# Binding a helical surface on a Sulfolobaceae HTH protein

The target was a helix-turn-helix (HTH) domain-containing protein from Sulfolobaceae, possibly represented by just one domain. Its site lay mostly on helices, running along the stretch from roughly residue 88 to 118 and including some residues nearer the N-terminus.

Target sequence: MEKMEIPKELKPLTFIYDLNERELEIFLYLAKTKEQLNADELSEKLNISRSCIMGYIKKLENKGLILKKRDVRTIRRGKPQYLYYVDNTKVREKIVNDIIELAVEVRKSFINYLNDLTATAWPIKKSSENGTLPRSTRSNIEIEQSNEA

Starting binder, a 78-residue minibinder with two helices: QDDDDDDSLVEALERLMEEFAEAQKKGYAVLEKPLRNAPDDEEMREKAEEIAKDIDKKFEAFQAFFPVLVVLDEILDD

Co-folded model of the target and the binder:
């Protein structure tokens, strides 16, 4: 069974989109080759069993990473056939936006973490430890955040 | 300015990365003030080192987003 080599820098896509390694392989193959393939062709090119391939394709479509269009050249009786592909422009914008949203949330979590450090009795002066004011820890973080713009 | 939409998304991510790096530096400065005021406190020093390592881990997790976009852009390039 041959596998497309996945750059290690792209491994975070698996947890961002809740993908397994085979699903990521399908996405990267379509993105790189720019091919439009039906499920049988994908199964053959990536050596993925036919019993598994439709579930992987469905997840990728549900996550918005691949698109489908009707295969007008081959239509099975009573059942539409689809070609699957990546629209590079749409998927670039989607992934950039999704990562920006996650980066904003990670940054918020980090700022809250730093604010908690300054607020939770990190001893800085004698009066702060006597319970009067831990202001130097809170003030420093809040002031610097407001200057961040 | 004809390319503002695509460039503005990448510029927004780059600005967020710069702001996160600046926040990391300020986090270290918060840890150093108590250590200057109590240099003999070994327990405080060990706690500050543990917190500094945790700050580094959070920064590394945030930094992982940028290489994703760089490598992915190369794959998506026509």
């Amino acid at each position: 069974m041959e596998k497309m080599e996945i750059p290690k820098e792209l491994k975070p896509l698996t947890f961002i989109y809740d993908l397994n390694e085979r699903e990521l392989e399908i996405f990267l193959y379509l993105a790189k080759t720019k091919e439009q393939l039906n499920a049988d062709e994908l199964s053959e090119k990536l050596n993925i069993s036919r019993s598994c391939i439709m579930g992987y394709i469905k997840k990728l479509e549900n996550k918005g990473l691949i698109l489908k269009k009707r295969d007008v050249r081959t239509i099975r009786r009573g059942k539409p056939q689809y070609l699957y592909y990546v629209d590079n422009t749409k998927v670039r914008e989607k992934i950039v936006n999704d990562i920006i949203e996650l980066a904003v949330e990670v940054r918020k979590s980090f700022i809250n973490y730093l604010n908690d450090l300054t607020a939770t009795a990190w001893p800085i002066k004698k009066s702060s430890e006597n319970g009067t004011l831990p202001r130097s820890t809170r003030s420093n973080i809040e002031i610097e955040q407001s200057n961040e713009a | 300015q004809d390319d503002d939409d695509d460039d503005s998304l990448v510029e927004a991510l780059e600005r967020l990365m710069e702001e996160f790096a600046e926040a990391q530096k300020k986090g270290y400065a918060v840890l150093e003030k108590p250590l200057r005021n109590a240099p003999d406190d070994e327990e405080m020093r060990e706690k500050a080192e543990e917190i500094a390592k945790d700050i580094d881990k959070k920064f590394e997790a945030f930094q992982a987003f940028f290489p994703v976009l760089v490598v992915l852009d190369e794959i998506l390039d026509d």

Nothing was measured in a laboratory: both structures and outcomes were computed. Each candidate was made from the incumbent, the best design so far, and compared with it. Every swap was in the binder.

## The two helices and their ends

The swap F65H was predicted to be damaging. In helix 2, the binder's F65 had rested against target I99, L102, A103 and V106; with histidine there, the model could not place the binder reliably. This wholly nonpolar patch probably offered no partner for histidine's polar ring nitrogens.

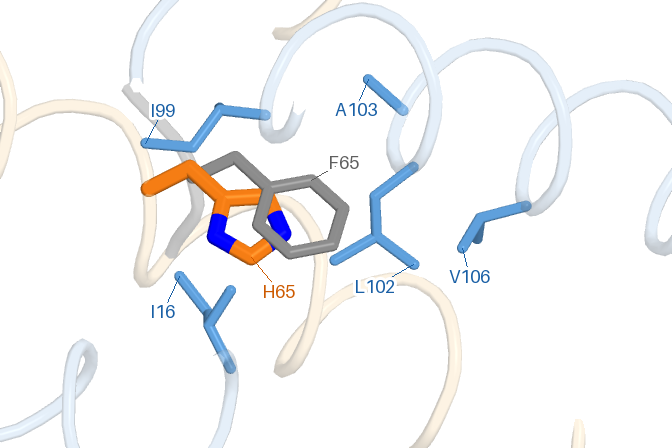
F65H near target I16, I99, L102, A103 and V106, with the old side chain gray, the new one orange and target residues blue. Each close-up shows one of several predicted models, with close polar atoms joined by dashes; the text follows the consensus of the predictions, so the two can differ.

Together, K26E, L31I, I51E and F62V were predicted to be tolerated, and the incumbent stayed. Binder position 26 had no stable contact either way. The binder's I31 only grazed target L117, whereas L31 had met W122. At position 51, glutamate gave up target W122, kept L117 and hydrogen-bonded to Y113, while valine at 62 kept target V106 but lost A103. The new bond may have offset the lost packing.

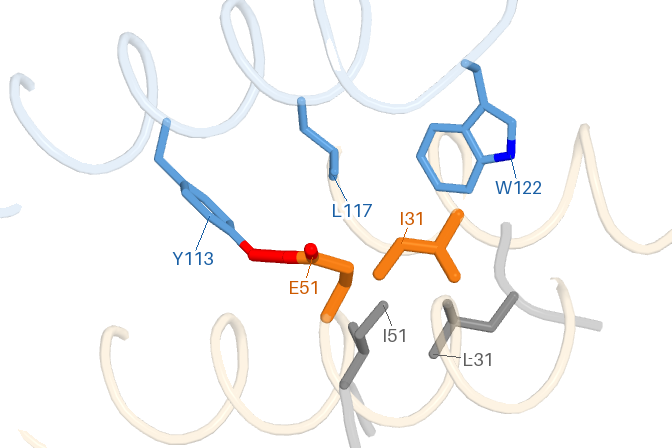
I51E and L31I near target Y113, L117 and W122.

A candidate with L9F, F20L and L76F was less likely to bind, by the model, and had no dependable bound arrangement. The binder's L9 had touched target V96 and I100, its F20 had covered V106, R107 and F110, and its L76 had fitted against N88, V91 and R92. All three stayed hydrophobic, so shape may have mattered, but no single swap could be blamed.

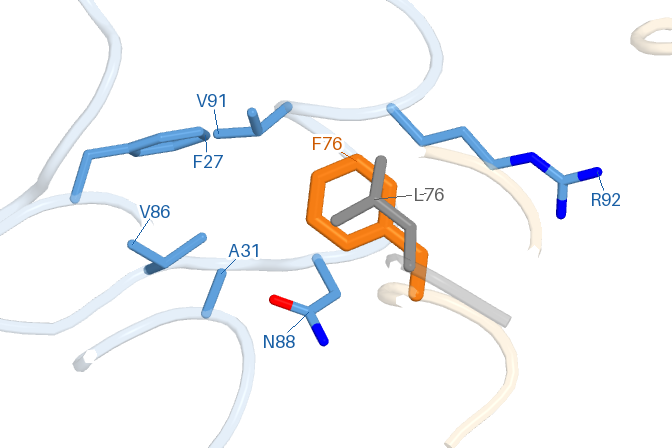
L76F near target F27, A31, V86, N88, V91 and R92.

V71I, L72K and L76I were predicted to be severely damaging, leaving the binder's placement uncertain. At the end of helix 2, V71 had met target P7, E9 and L10, and L72 had met target I95. Putting a charge against that isoleucine was a plausible cost, although the accompanying shape changes could also have contributed.

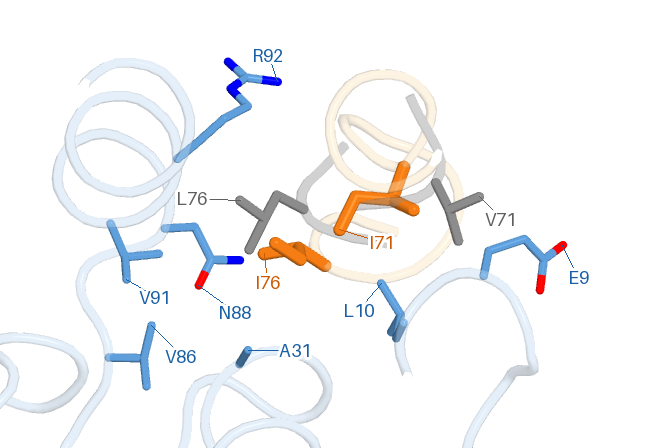
L76I and V71I near target E9, L10, A31, V86, N88, V91 and R92.

With D6I, L9A, L13P and L76G, binding became far less likely, by the model, and no trustworthy complex emerged. Any relief from removing the binder's D6, near the like charge of target E93, was evidently insufficient. The other swaps stripped leucines from target V96, I100 and V91, and introduced proline and glycine, which tend to destabilize helices.

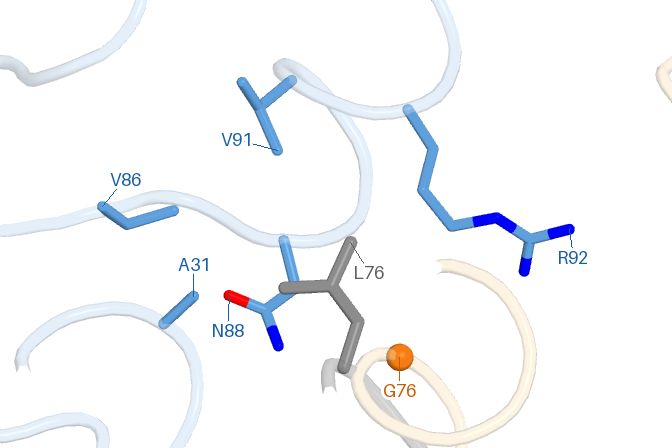
L76G near target A31, V86, N88, V91 and R92.

## The middle of the interface

K58Y was predicted to be advantageous and became the incumbent. The binder's lysine had lain against target F110 and Y113. Tyrosine kept both contacts and added packing and a hydrogen bond with target S109. A ring tipped with a hydroxyl appeared well suited to a spot where aromatic residues adjoined a serine.

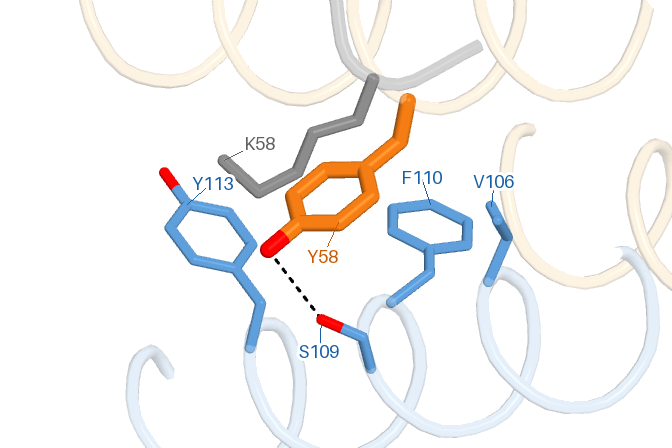
K58Y near target V106, S109, F110 and Y113.

The combination of E19D, F65L and L72D was much less likely to bind, by the model, and could not be positioned with confidence. It shortened the acid that had formed a salt bridge with target R107, removed the ring beside target I99 and L102, and put a charge where leucine had met target I95. Each was a possible cause.

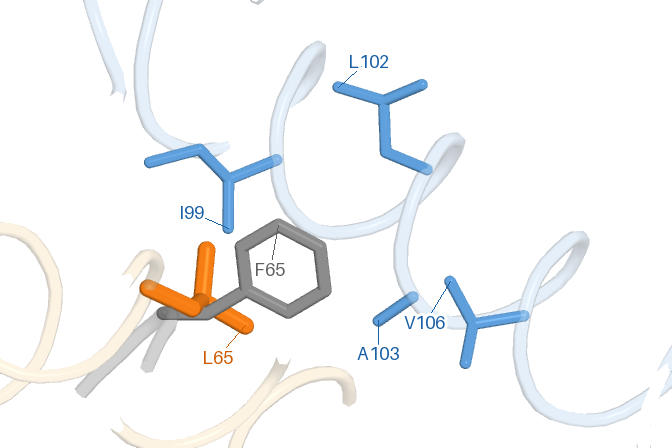
F65L near target I99, L102, A103 and V106, with the variant laid onto the earlier design's pose.

## The surface around target Y113 and W122

V30G was predicted to be tolerated and was not kept. The binder's valine had touched target T118, while glycine merely brushed W122. A distant salt bridge between binder D77 and target R92 also disappeared. Neither contact seemed essential.

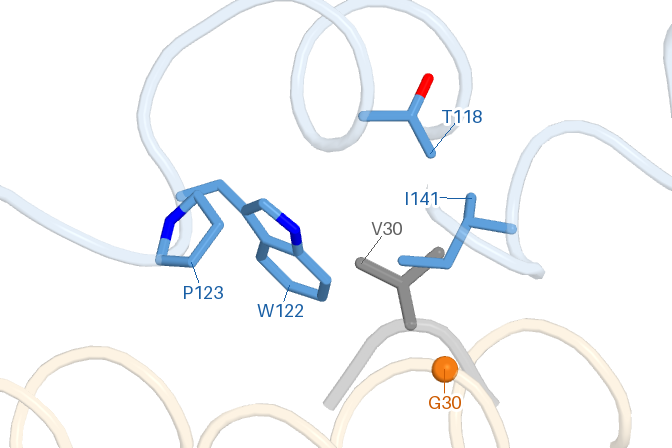
V30G near target T118, W122, P123 and I141.

I51Q, D54V and D77A made a candidate more likely to bind, by the model, and all three joined the incumbent. Glutamine at 51 lost target L117, kept W122 and hydrogen-bonded to Y113, including through a backbone contact. Valine at 54 still lay against target Y113 without aspartate's hydrogen bond, and alanine at 77 gave up the bridge to target R92. Elsewhere, binder L31 gained target L117 and binder M44 lost target W122. Exchanging a charge beside the tyrosine for neutral packing and bonding may have helped, but the credit belonged to the set.

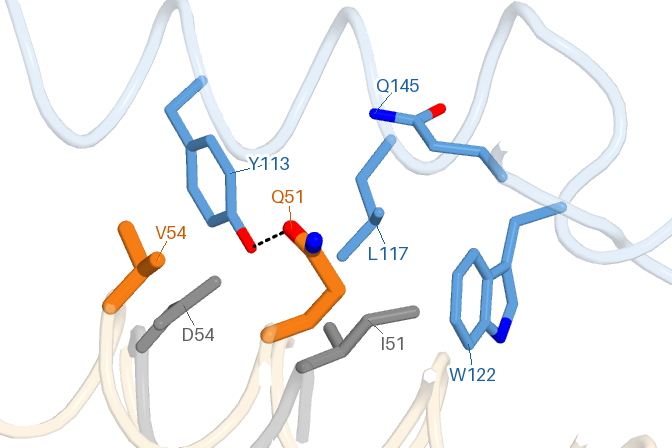
I51Q and D54V near target Y113, L117, W122 and Q145.

The swaps A48M, Q51I, F62V and P67M were predicted to be damaging. Restoring isoleucine at 51 traded the hydrogen bonds with target Y113 for packing against L117. Valine at 62 left target A103 and scarcely reached V106, while the methionines kept their predecessors' partners, target W122 and E9. The binder shifted, and its V30 and L31 lost target L117. Since F62V had appeared in a tolerated candidate, it could not simply be declared the cause.

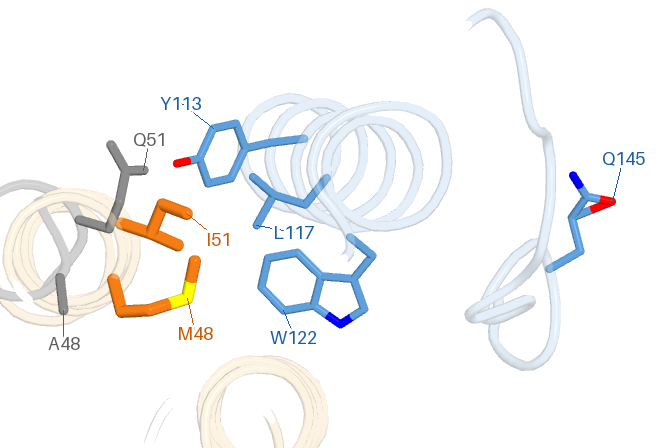
Q51I and A48M near target Y113, L117, W122 and Q145.

L9D, A48H and Q51Y also lowered the modelled likelihood of binding. Aspartate at 9 gained a salt bridge with target R92 but lost I100. Histidine at 48 lost target W122, and tyrosine at 51 met L117 instead of bonding to Y113. The new bridge apparently could not make up for the combined losses.

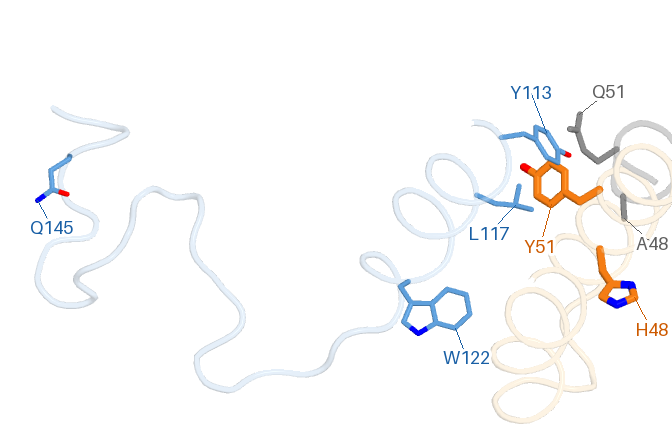
Q51Y and A48H near target Y113, L117, W122 and Q145.

## The packing face of helix 2

For M44N, I55G and L72M, the prediction was heavy damage. Methionine at 72 actually widened its contacts, adding target L10, L13 and F27 to I95. However, asparagine at 44 lost target P123, and glycine at 55 left Y113 and hardly touched F110. The binder's F20 and A23 also lost target R107 and F110, respectively. A gap against the aromatic patch and a less stable helix were plausible explanations, though I55G was never tested alone.

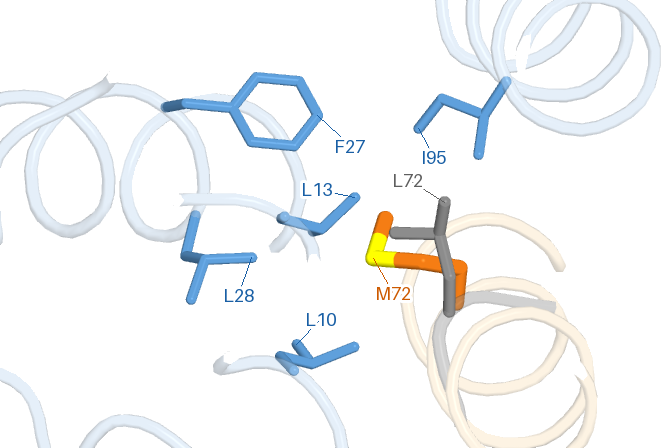
L72M near target L10, L13, F27, L28 and I95.

A candidate carrying Q24M, L69F and D78P was less likely to bind, by the model. Methionine at 24 improved on glutamine's faint contact with target F110, but phenylalanine at 69 kept only V96 of leucine's partners, losing I99. Proline at 78 lost a backbone hydrogen bond to target K34. The binder moved, perhaps because the larger ring fitted poorly, although any of the swaps could have contributed.

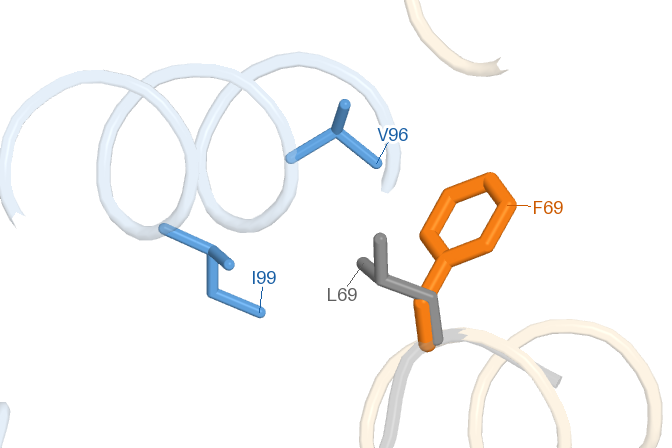
L69F near target V96 and I99.

## Along helix 1

L9Q was predicted to be tolerated, leaving the incumbent in place. Glutamine retained leucine's contacts with target V96 and I100 and added a hydrogen bond to N97. Its methylene groups apparently supplied enough packing, while the extra bond brought no evident gain.

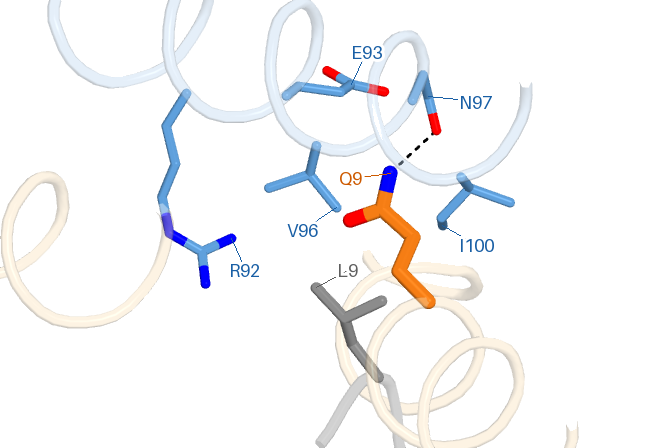
L9Q near target R92, E93, V96, N97 and I100.

L9K was likewise tolerated in the prediction and was not adopted. Lysine kept target V96 and I100, hydrogen-bonded to N97 and formed a salt bridge with E93, while binder Q51 lost target W122. Polar contacts at this edge may have done little more than replace interactions with water.

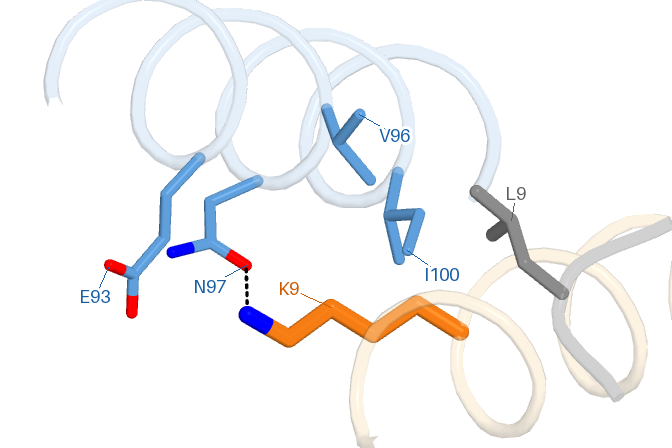
L9K near target E93, V96, N97 and I100.

L9Q, A12R, F20M and P34R were together predicted to be advantageous, producing a new incumbent. Glutamine at 9 kept target V96 and I100, and arginine at 12 reached I100 where alanine had made no lasting contact. Methionine at 20 kept target R107 and F110 but lost V106. At 34, proline had touched target W122 and P123; arginine lay against L117 and P123 and hydrogen-bonded to the backbone of L117 and A121. The binder shifted away from target W122, and its Q51 lost the backbone bond to target Y113. Arginine can satisfy exposed carbonyls near a helix end, an attractive explanation, but only L9Q had been tested alone.

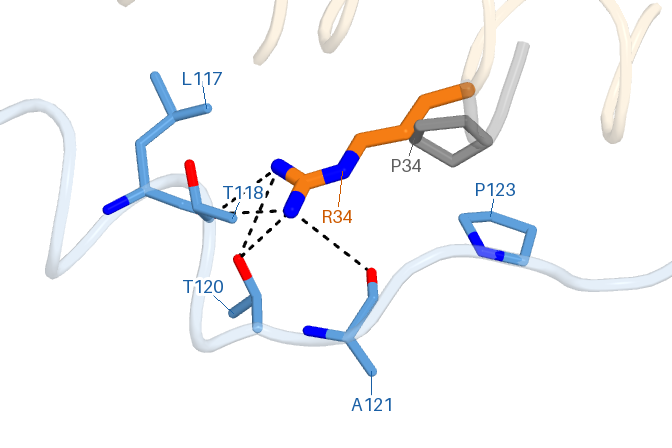
P34R near target L117, T118, T120, A121 and P123, with the old binder laid onto the new pose.

## What this target wants from a binder

That last candidate was the best overall, with a confidently modelled interface and a far better predicted chance of binding than the start. It carried L9Q, A12R, F20M, P34R, I51Q, D54V, K58Y and D77A.

Final sequence: QDDDDDDSQVERLERLMEEMAEAQKKGYAVLEKRLRNAPDDEEMREKAEEQAKVIDKYFEAFQAFFPVLVVLDEILAD

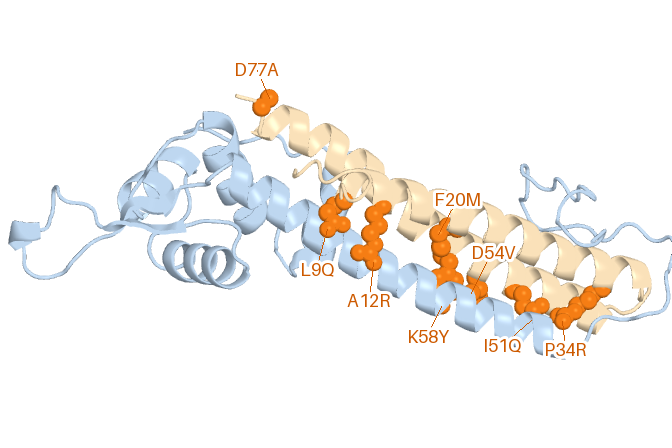
The whole final complex, with the target pale blue, the binder pale orange and side chains that differ from the start as orange spheres.

The predictions favored a hydrophobic face on binder helix 2: I55 against target F110, F65 against I99 and L102, L69 against V96 and I99, L72 against I95, and L76 against V91. Among these, only position 65 was tested alone. The clearest individual gain was tyrosine at binder 58, combining packing on target F110 and Y113 with a hydrogen bond to S109.

Arginine at binder 34, glutamine at 51 and valine at 54 were favored within groups, although the final Q51 only packed against target L117. Binder E19 and D73 retained salt bridges with target R107 and R92. Position 9 accepted leucine, glutamine or lysine, each long enough to reach target V96 and I100, and contact with target W122 proved dispensable in the final model.

The predictions argued against histidine at binder 65 and, less directly, against charges at 72, glycine at 55 or 76, and proline at 13. Overall, they favored preserving the nonpolar fit, since extra polar contacts at the edge did not by themselves improve a design.